Biochemist: The site on this DUF3135 domain-containing protein from Motiliproteus is helical, mixing hydrophobic side chains with charges of both signs. How does a nanobody cover the greasy parts while satisfying the charges?

The target is: MDISQKMSPRQQATLSTLIRRFNQERLPRIQAMQVRVHQGELLGEIELQYLERVIRDLRRNQAKALGNPRFEALLSKVVALYVDVTDKALENERAFRQR

The starting binder is: QVQLVESGGGLVQAGGSLRLSCAASGSGVTFIIMGWYRQAPGKQREVVATSVEGRLTNYADSVKGRFTISRDNDKNTVDLQMNNLKPEDTADYYCRARAIDEGGYQDIYWGQGTQVTVSS

Structural biologist: Structures and outcomes here are all computed, with no assay behind them. Numbering runs sequentially along each chain, following no antibody scheme. Each trial mutates the best binder so far, the parent sequence.

Biochemist: In the binder's CDR2, Leu56 rests against target Ile55, Arg59, Leu75 and Val79, while Thr57 grazes Ser76 and Val79. What happens with L56Y/T57I?

Structural biologist: Predicted binding deteriorates, and no reliable pose emerges. Tyrosine may be too bulky, but either mutation could be responsible.

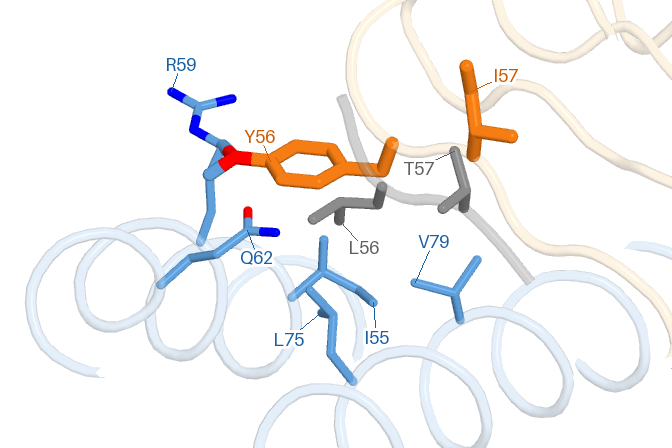
L56Y/T57I near target Ile55, Arg59, Leu75 and Val79, with old side chains gray, new ones orange and target residues blue. Dashes in these pictures mark polar contacts in a single prediction; only those that persist from model to model count as bonds in the text.

Biochemist: Binder Tyr59 brushes target Ser76, and Tyr105 in CDR3 brushes target Arg97. After Y59D/Y105K, is binding more or less avid?

Structural biologist: Apparently neither; predicted binding looks unchanged, and the parent stays. Asp59 still brushes Ser76, Lys105 finds no steady partner, and Leu56 loses target Val79. Both tyrosines seem peripheral.

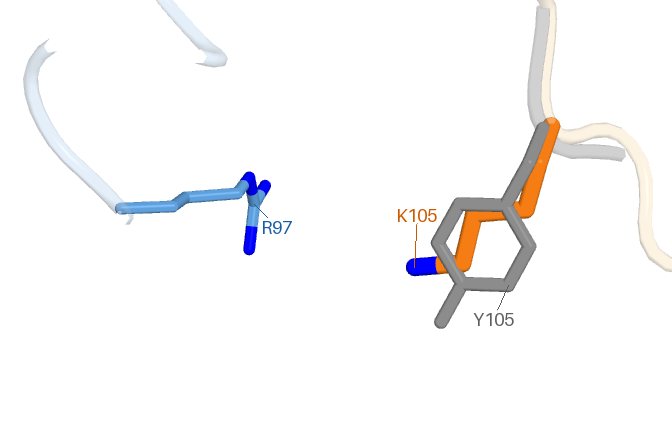
Y105K beside target Arg97.

Biochemist: What should I expect from L56V/D107R? It alters that leucine and Asp107, which forms a salt bridge with target Arg94.

Structural biologist: Binding is predicted to be greatly impaired, with no dependable pose. Valine may lack reach, and arginine may repel Arg94; their effects aren't separated.

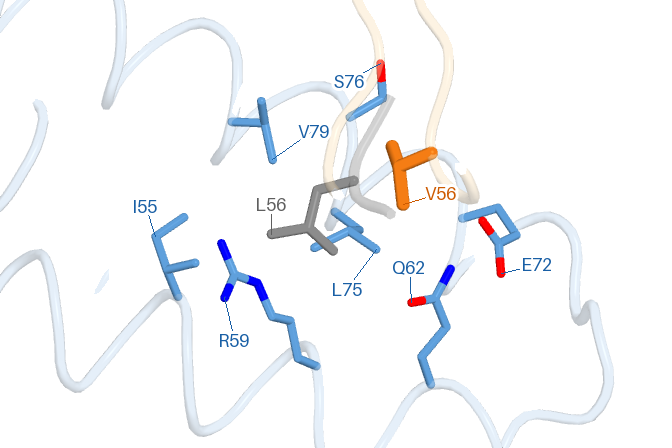
L56V among target Ile55, Arg59, Leu75 and Val79.

Biochemist: True or false: L56N alone, replacing the leucine against target Ile55, Leu75 and Val79, loosens binding.

Structural biologist: True, by a large predicted margin, and the binder's placement becomes uncertain. Asparagine is near leucine's size, so its polar amide probably suits this hydrophobic patch poorly.

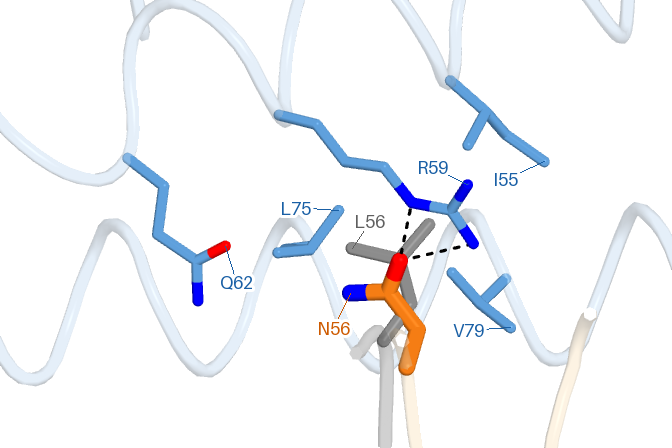
L56N among target Ile55, Arg59, Leu75 and Val79.

Biochemist: Binder Thr50 skims target Val83. Arg98, in CDR3, lies against target Thr86, hydrogen-bonds to it and pairs with Asp87. Is T50V/R98S tighter or looser?

Structural biologist: Far looser in the prediction, without a trustworthy pose. Serine cannot replace the salt bridge, a plausible cause, though T50V may contribute.

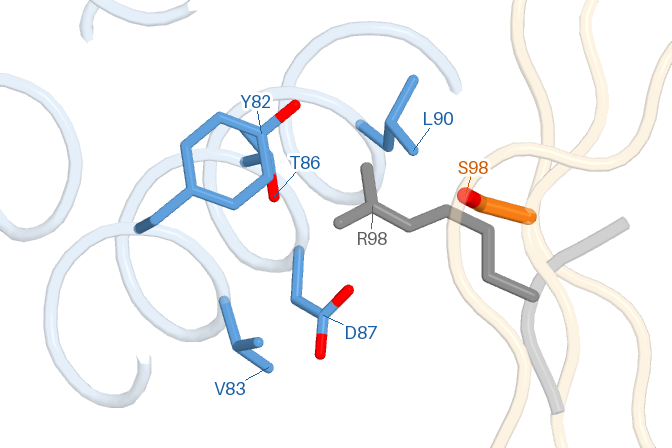
R98S near target Val83, Thr86 and Asp87.

Biochemist: Would a colleague be right that L56M, at the leucine touching target Ile55, Arg59, Leu75 and Val79, binds more poorly?

Structural biologist: No, it is predicted to bind more strongly, and becomes the parent sequence. Met56 keeps those partners, Ile33 gains target Tyr82, and Arg98 hydrogen-bonds to target Val83's backbone. Flexible, unbranched methionine may let the interface settle better.

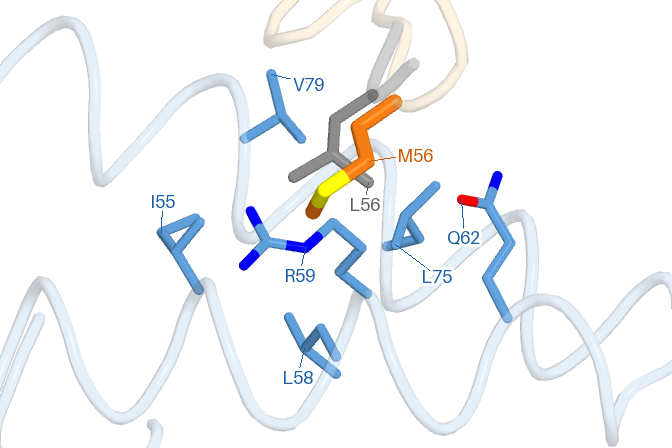
L56M among target Ile55, Leu58, Arg59, Leu75 and Val79.

Biochemist: Binder Thr57 now only grazes target Ser76. What does T57A do?

Structural biologist: Predicted binding deteriorates. Ala57 lightly touches target Leu75, Ser76 and Val79, and Arg98's bond to the Val83 backbone disappears. Threonine's branching might support CDR2's shape; its slight contact explains little.

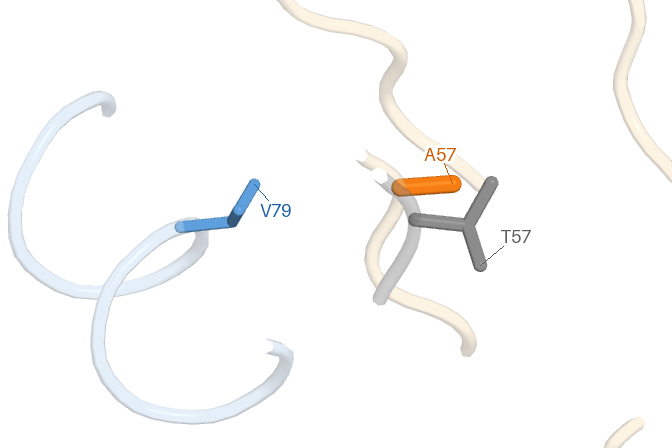
T57A beside target Val79.

Biochemist: T57R/R98H changes that threonine and the arginine engaging target Val83, Thr86 and Asp87. More or less avid?

Structural biologist: Much less, the prediction suggests, with no settled pose. Histidine, shorter and mostly neutral, probably cannot maintain the salt bridge, although Arg57 may also cost something.

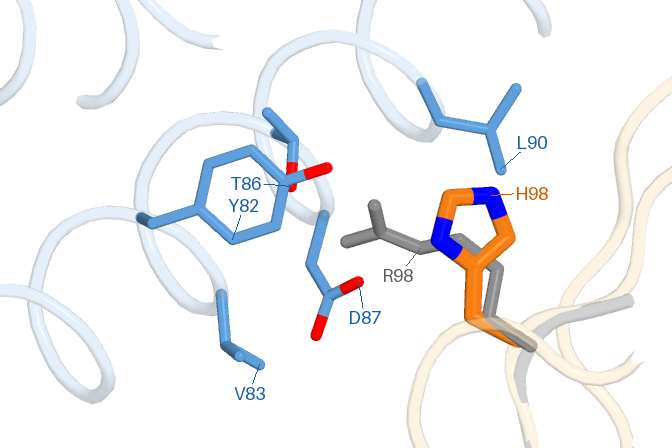
R98H laid onto the earlier design's pose, near target Val83, Thr86 and Asp87.

Biochemist: Binder Arg55 makes a backbone hydrogen bond with target Gln62. What is expected of R55Q/R98G, which also replaces the arginine at target Asp87?

Structural biologist: Severely impaired binding is expected, and the pose is unresolved. Glycine removes the side chain and may loosen CDR3, but R55Q's share is unknown.

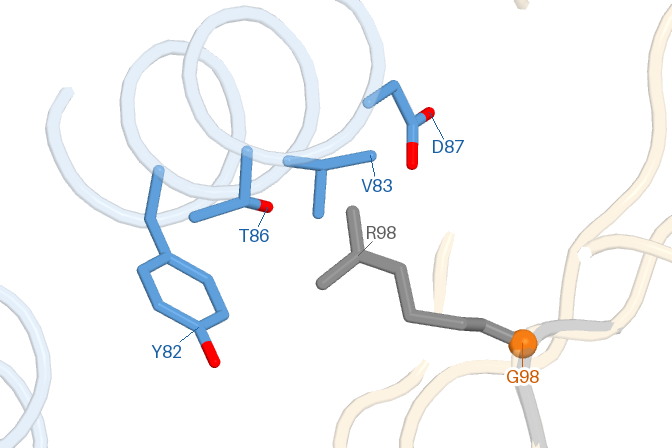
R98G laid onto the earlier design's pose, near target Thr86 and Asp87.

Biochemist: Binder Tyr59 skims target Ser76, and Gln106 skims target Leu90 and Arg94. True or false: Y59W/Q106E binds less tightly.

Structural biologist: True, far less tightly as modelled. Trp59 still skims Ser76, Glu106 presses on Leu90 and Asp107 on Arg94, while Ile33 loses target Tyr82. These contacts don't explain so large a drop.

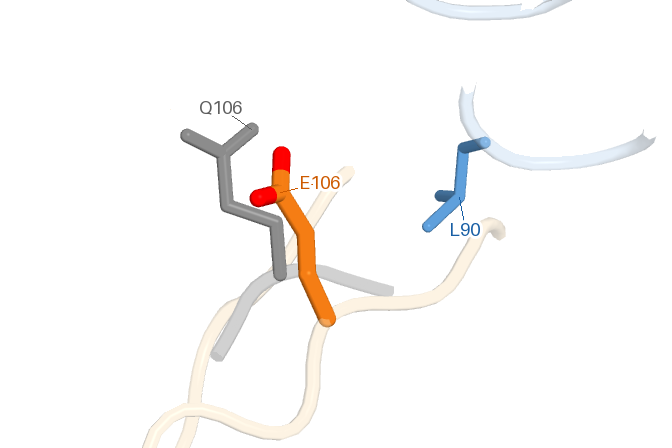
Q106E beside target Leu90.

Biochemist: Binder Glu53 lies against target Arg59 in a salt bridge, and Thr57 grazes Ser76. Is E53I/T57K tighter or looser?

Structural biologist: Much looser by prediction, with no reliable placement. Isoleucine cannot pair with the arginine's charge, which may matter, as may the added lysine.

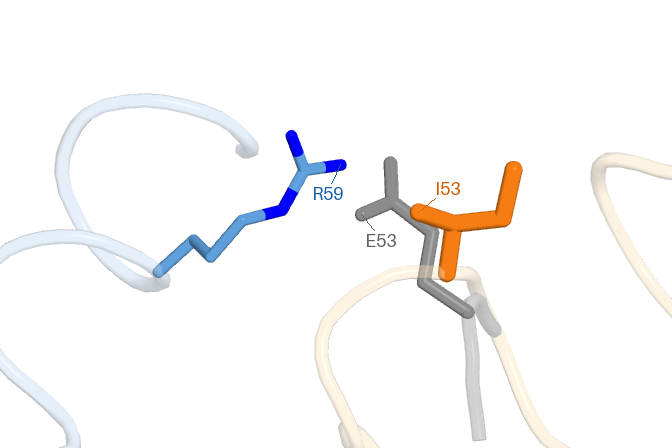
E53I beside target Arg59.

Biochemist: R98T changes only the arginine contacting target Val83, Thr86 and Asp87. Would my colleague be right to expect poorer binding?

Structural biologist: Yes, predicted binding is far poorer, and the pose uncertain. This isolates Arg98: its reach and positive charge both plausibly matter, and threonine offers neither.

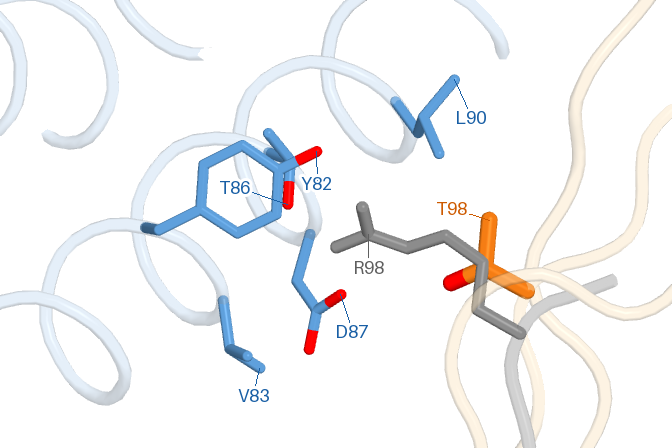
R98T near target Val83, Thr86 and Asp87.

Biochemist: Ile33 in CDR1 sits on target Tyr82 and Val83, and Ile108 in CDR3 on target Asp87 and Leu90. What happens with I33R/I108Q?

Structural biologist: Computed binding deteriorates. Arg33 keeps Val83, hydrogen-bonds to target Thr86 and pairs with Asp87; Gln108 keeps its partners, and Thr50 gains Val83. Arg98 trades its hydrogen bonds for one to Thr86's backbone. Perhaps the arginines compete, or polar contacts don't repay the lost hydrophobic surface.

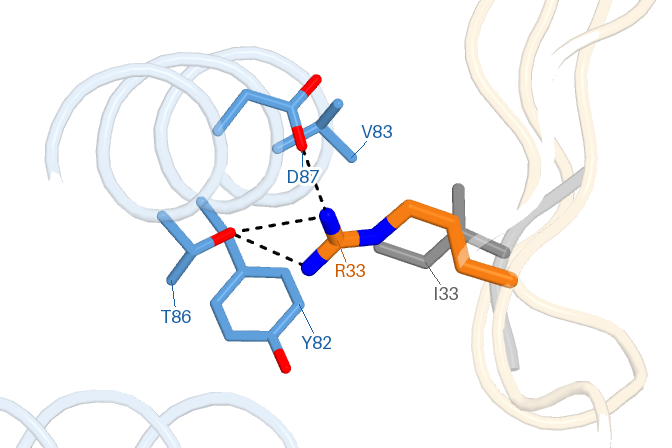
I33R near target Tyr82, Val83, Thr86 and Asp87.

Biochemist: M56V/I108H replaces the methionine on the target's hydrophobic patch and the isoleucine on its Asp87 and Leu90. More or less avid?

Structural biologist: Far less, as predicted, with no convincing pose. Valine may again be too short, though it never appears without a second mutation.

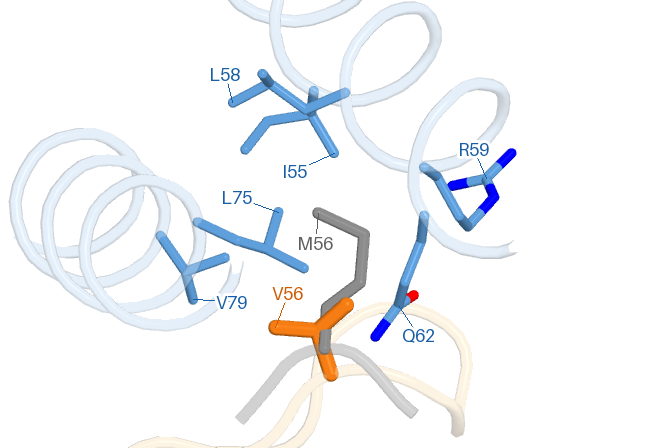
M56V among target Ile55, Arg59, Leu75 and Val79.

Biochemist: Binder Gly54 has no steady target contact, and Thr57 grazes target Ser76. What is the expectation for G54E/T57I?

Structural biologist: Improved binding is predicted, and both mutations join the parent sequence. Glu54 has no steady partner, Ile57 brushes target Ser76 and Val79, and the extra contacts gained with L56M disappear. The contacts don't explain the gain, and neither mutation can take sole credit.

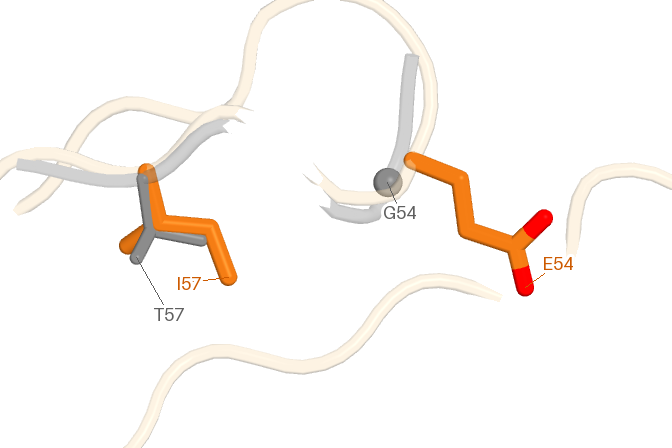
G54E/T57I, with no target residue close enough to draw.

Biochemist: Binder Asn58 hydrogen-bonds to target Ser76 and lies against it, Val79 and Ala80. Arg96 pairs with target Asp87. True or false: N58Y/R96K binds less tightly.

Structural biologist: False; it is predicted to bind more tightly, and both are carried forward. Tyr58 gives up Ser76 but covers Val79 and Ala80, Lys96 keeps the salt bridge, and Arg98 gains target Leu90. The ring may suit that nonpolar surface, though the lysine could contribute.

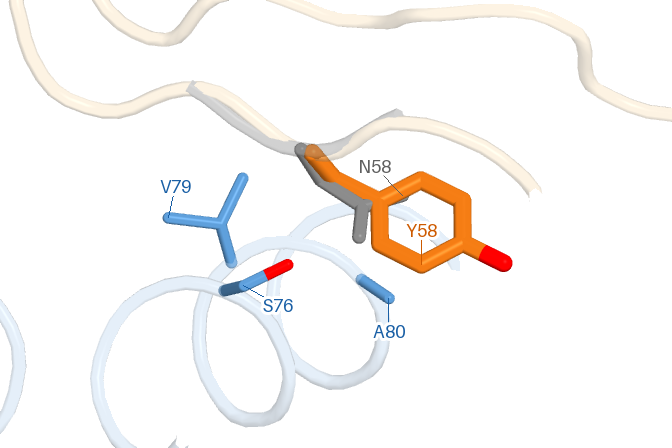
N58Y near target Ser76, Val79 and Ala80.

Biochemist: Met56 still nestles against target Ile55, Arg59, Leu75 and Val79. Is M56Y tighter or looser?

Structural biologist: Far looser, by prediction. Tyr56 hydrogen-bonds to Arg59 but loses Ile55, while binder Val52 loses target Tyr82 and Arg55 its bond with target Gln62. The rigid ring probably displaces CDR2.

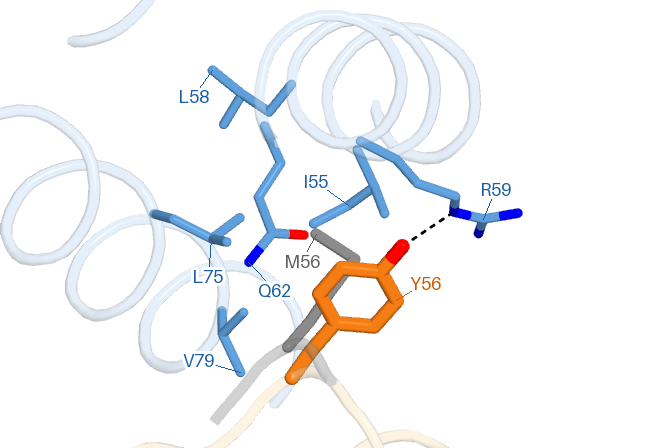
M56Y among target Ile55, Arg59, Gln62, Leu75 and Val79.

Biochemist: Binder Gln106 now rests on target Leu90. Would my colleague be right that Q106L binds more poorly?

Structural biologist: Yes, according to the prediction. Leu106 only grazes Leu90, and Arg98 loses its contact there. Added hydrophobicity apparently doesn't help without a matching shape.

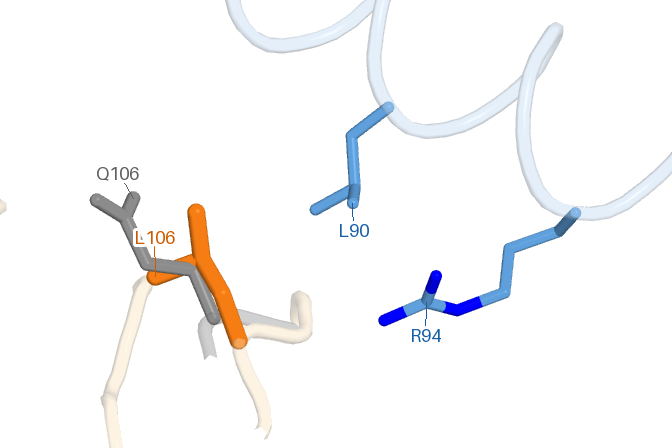
Q106L near target Leu90 and Arg94.

Biochemist: Which design comes out best overall?

Structural biologist: The one carrying G54E/L56M/T57I/N58Y/R96K, with a confidently modelled interface and far better predicted binding than the start.

Its sequence is: QVQLVESGGGLVQAGGSLRLSCAASGSGVTFIIMGWYRQAPGKQREVVATSVEERMIYYADSVKGRFTISRDNDKNTVDLQMNNLKPEDTADYYCKARAIDEGGYQDIYWGQGTQVTVSS

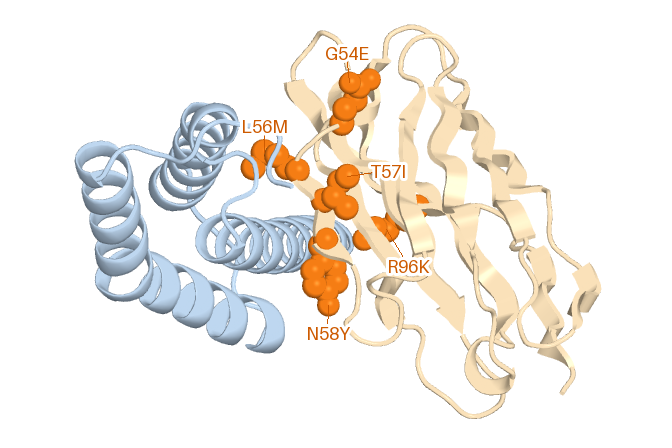
The final complex, with the target pale blue, the binder pale orange and side chains that differ from the start as orange spheres.

Biochemist: So what does this target want from a binder?

Structural biologist: The predictions favor a flexible hydrophobic side chain at binder position 56, best of all methionine among those tried, against target Ile55, Leu75 and Val79. They also favor Arg98, reaching target Thr86 and Asp87. Single mutations support both, along with keeping Gln106.

Paired mutations less directly favor Tyr58 over target Val79 and Ala80, Glu54 with Ile57, and hydrophobic Ile33 and Ile108. The best design also matches charges: binder Glu53 with target Arg59, Lys96 with target Asp87, and Asp107 with target Arg94.

The predictions argue against asparagine, tyrosine and probably valine at 56, shortening Arg98, and trimming 57 to alanine. A new hydrogen bond or salt bridge seems a poor trade when it disturbs the surrounding fit.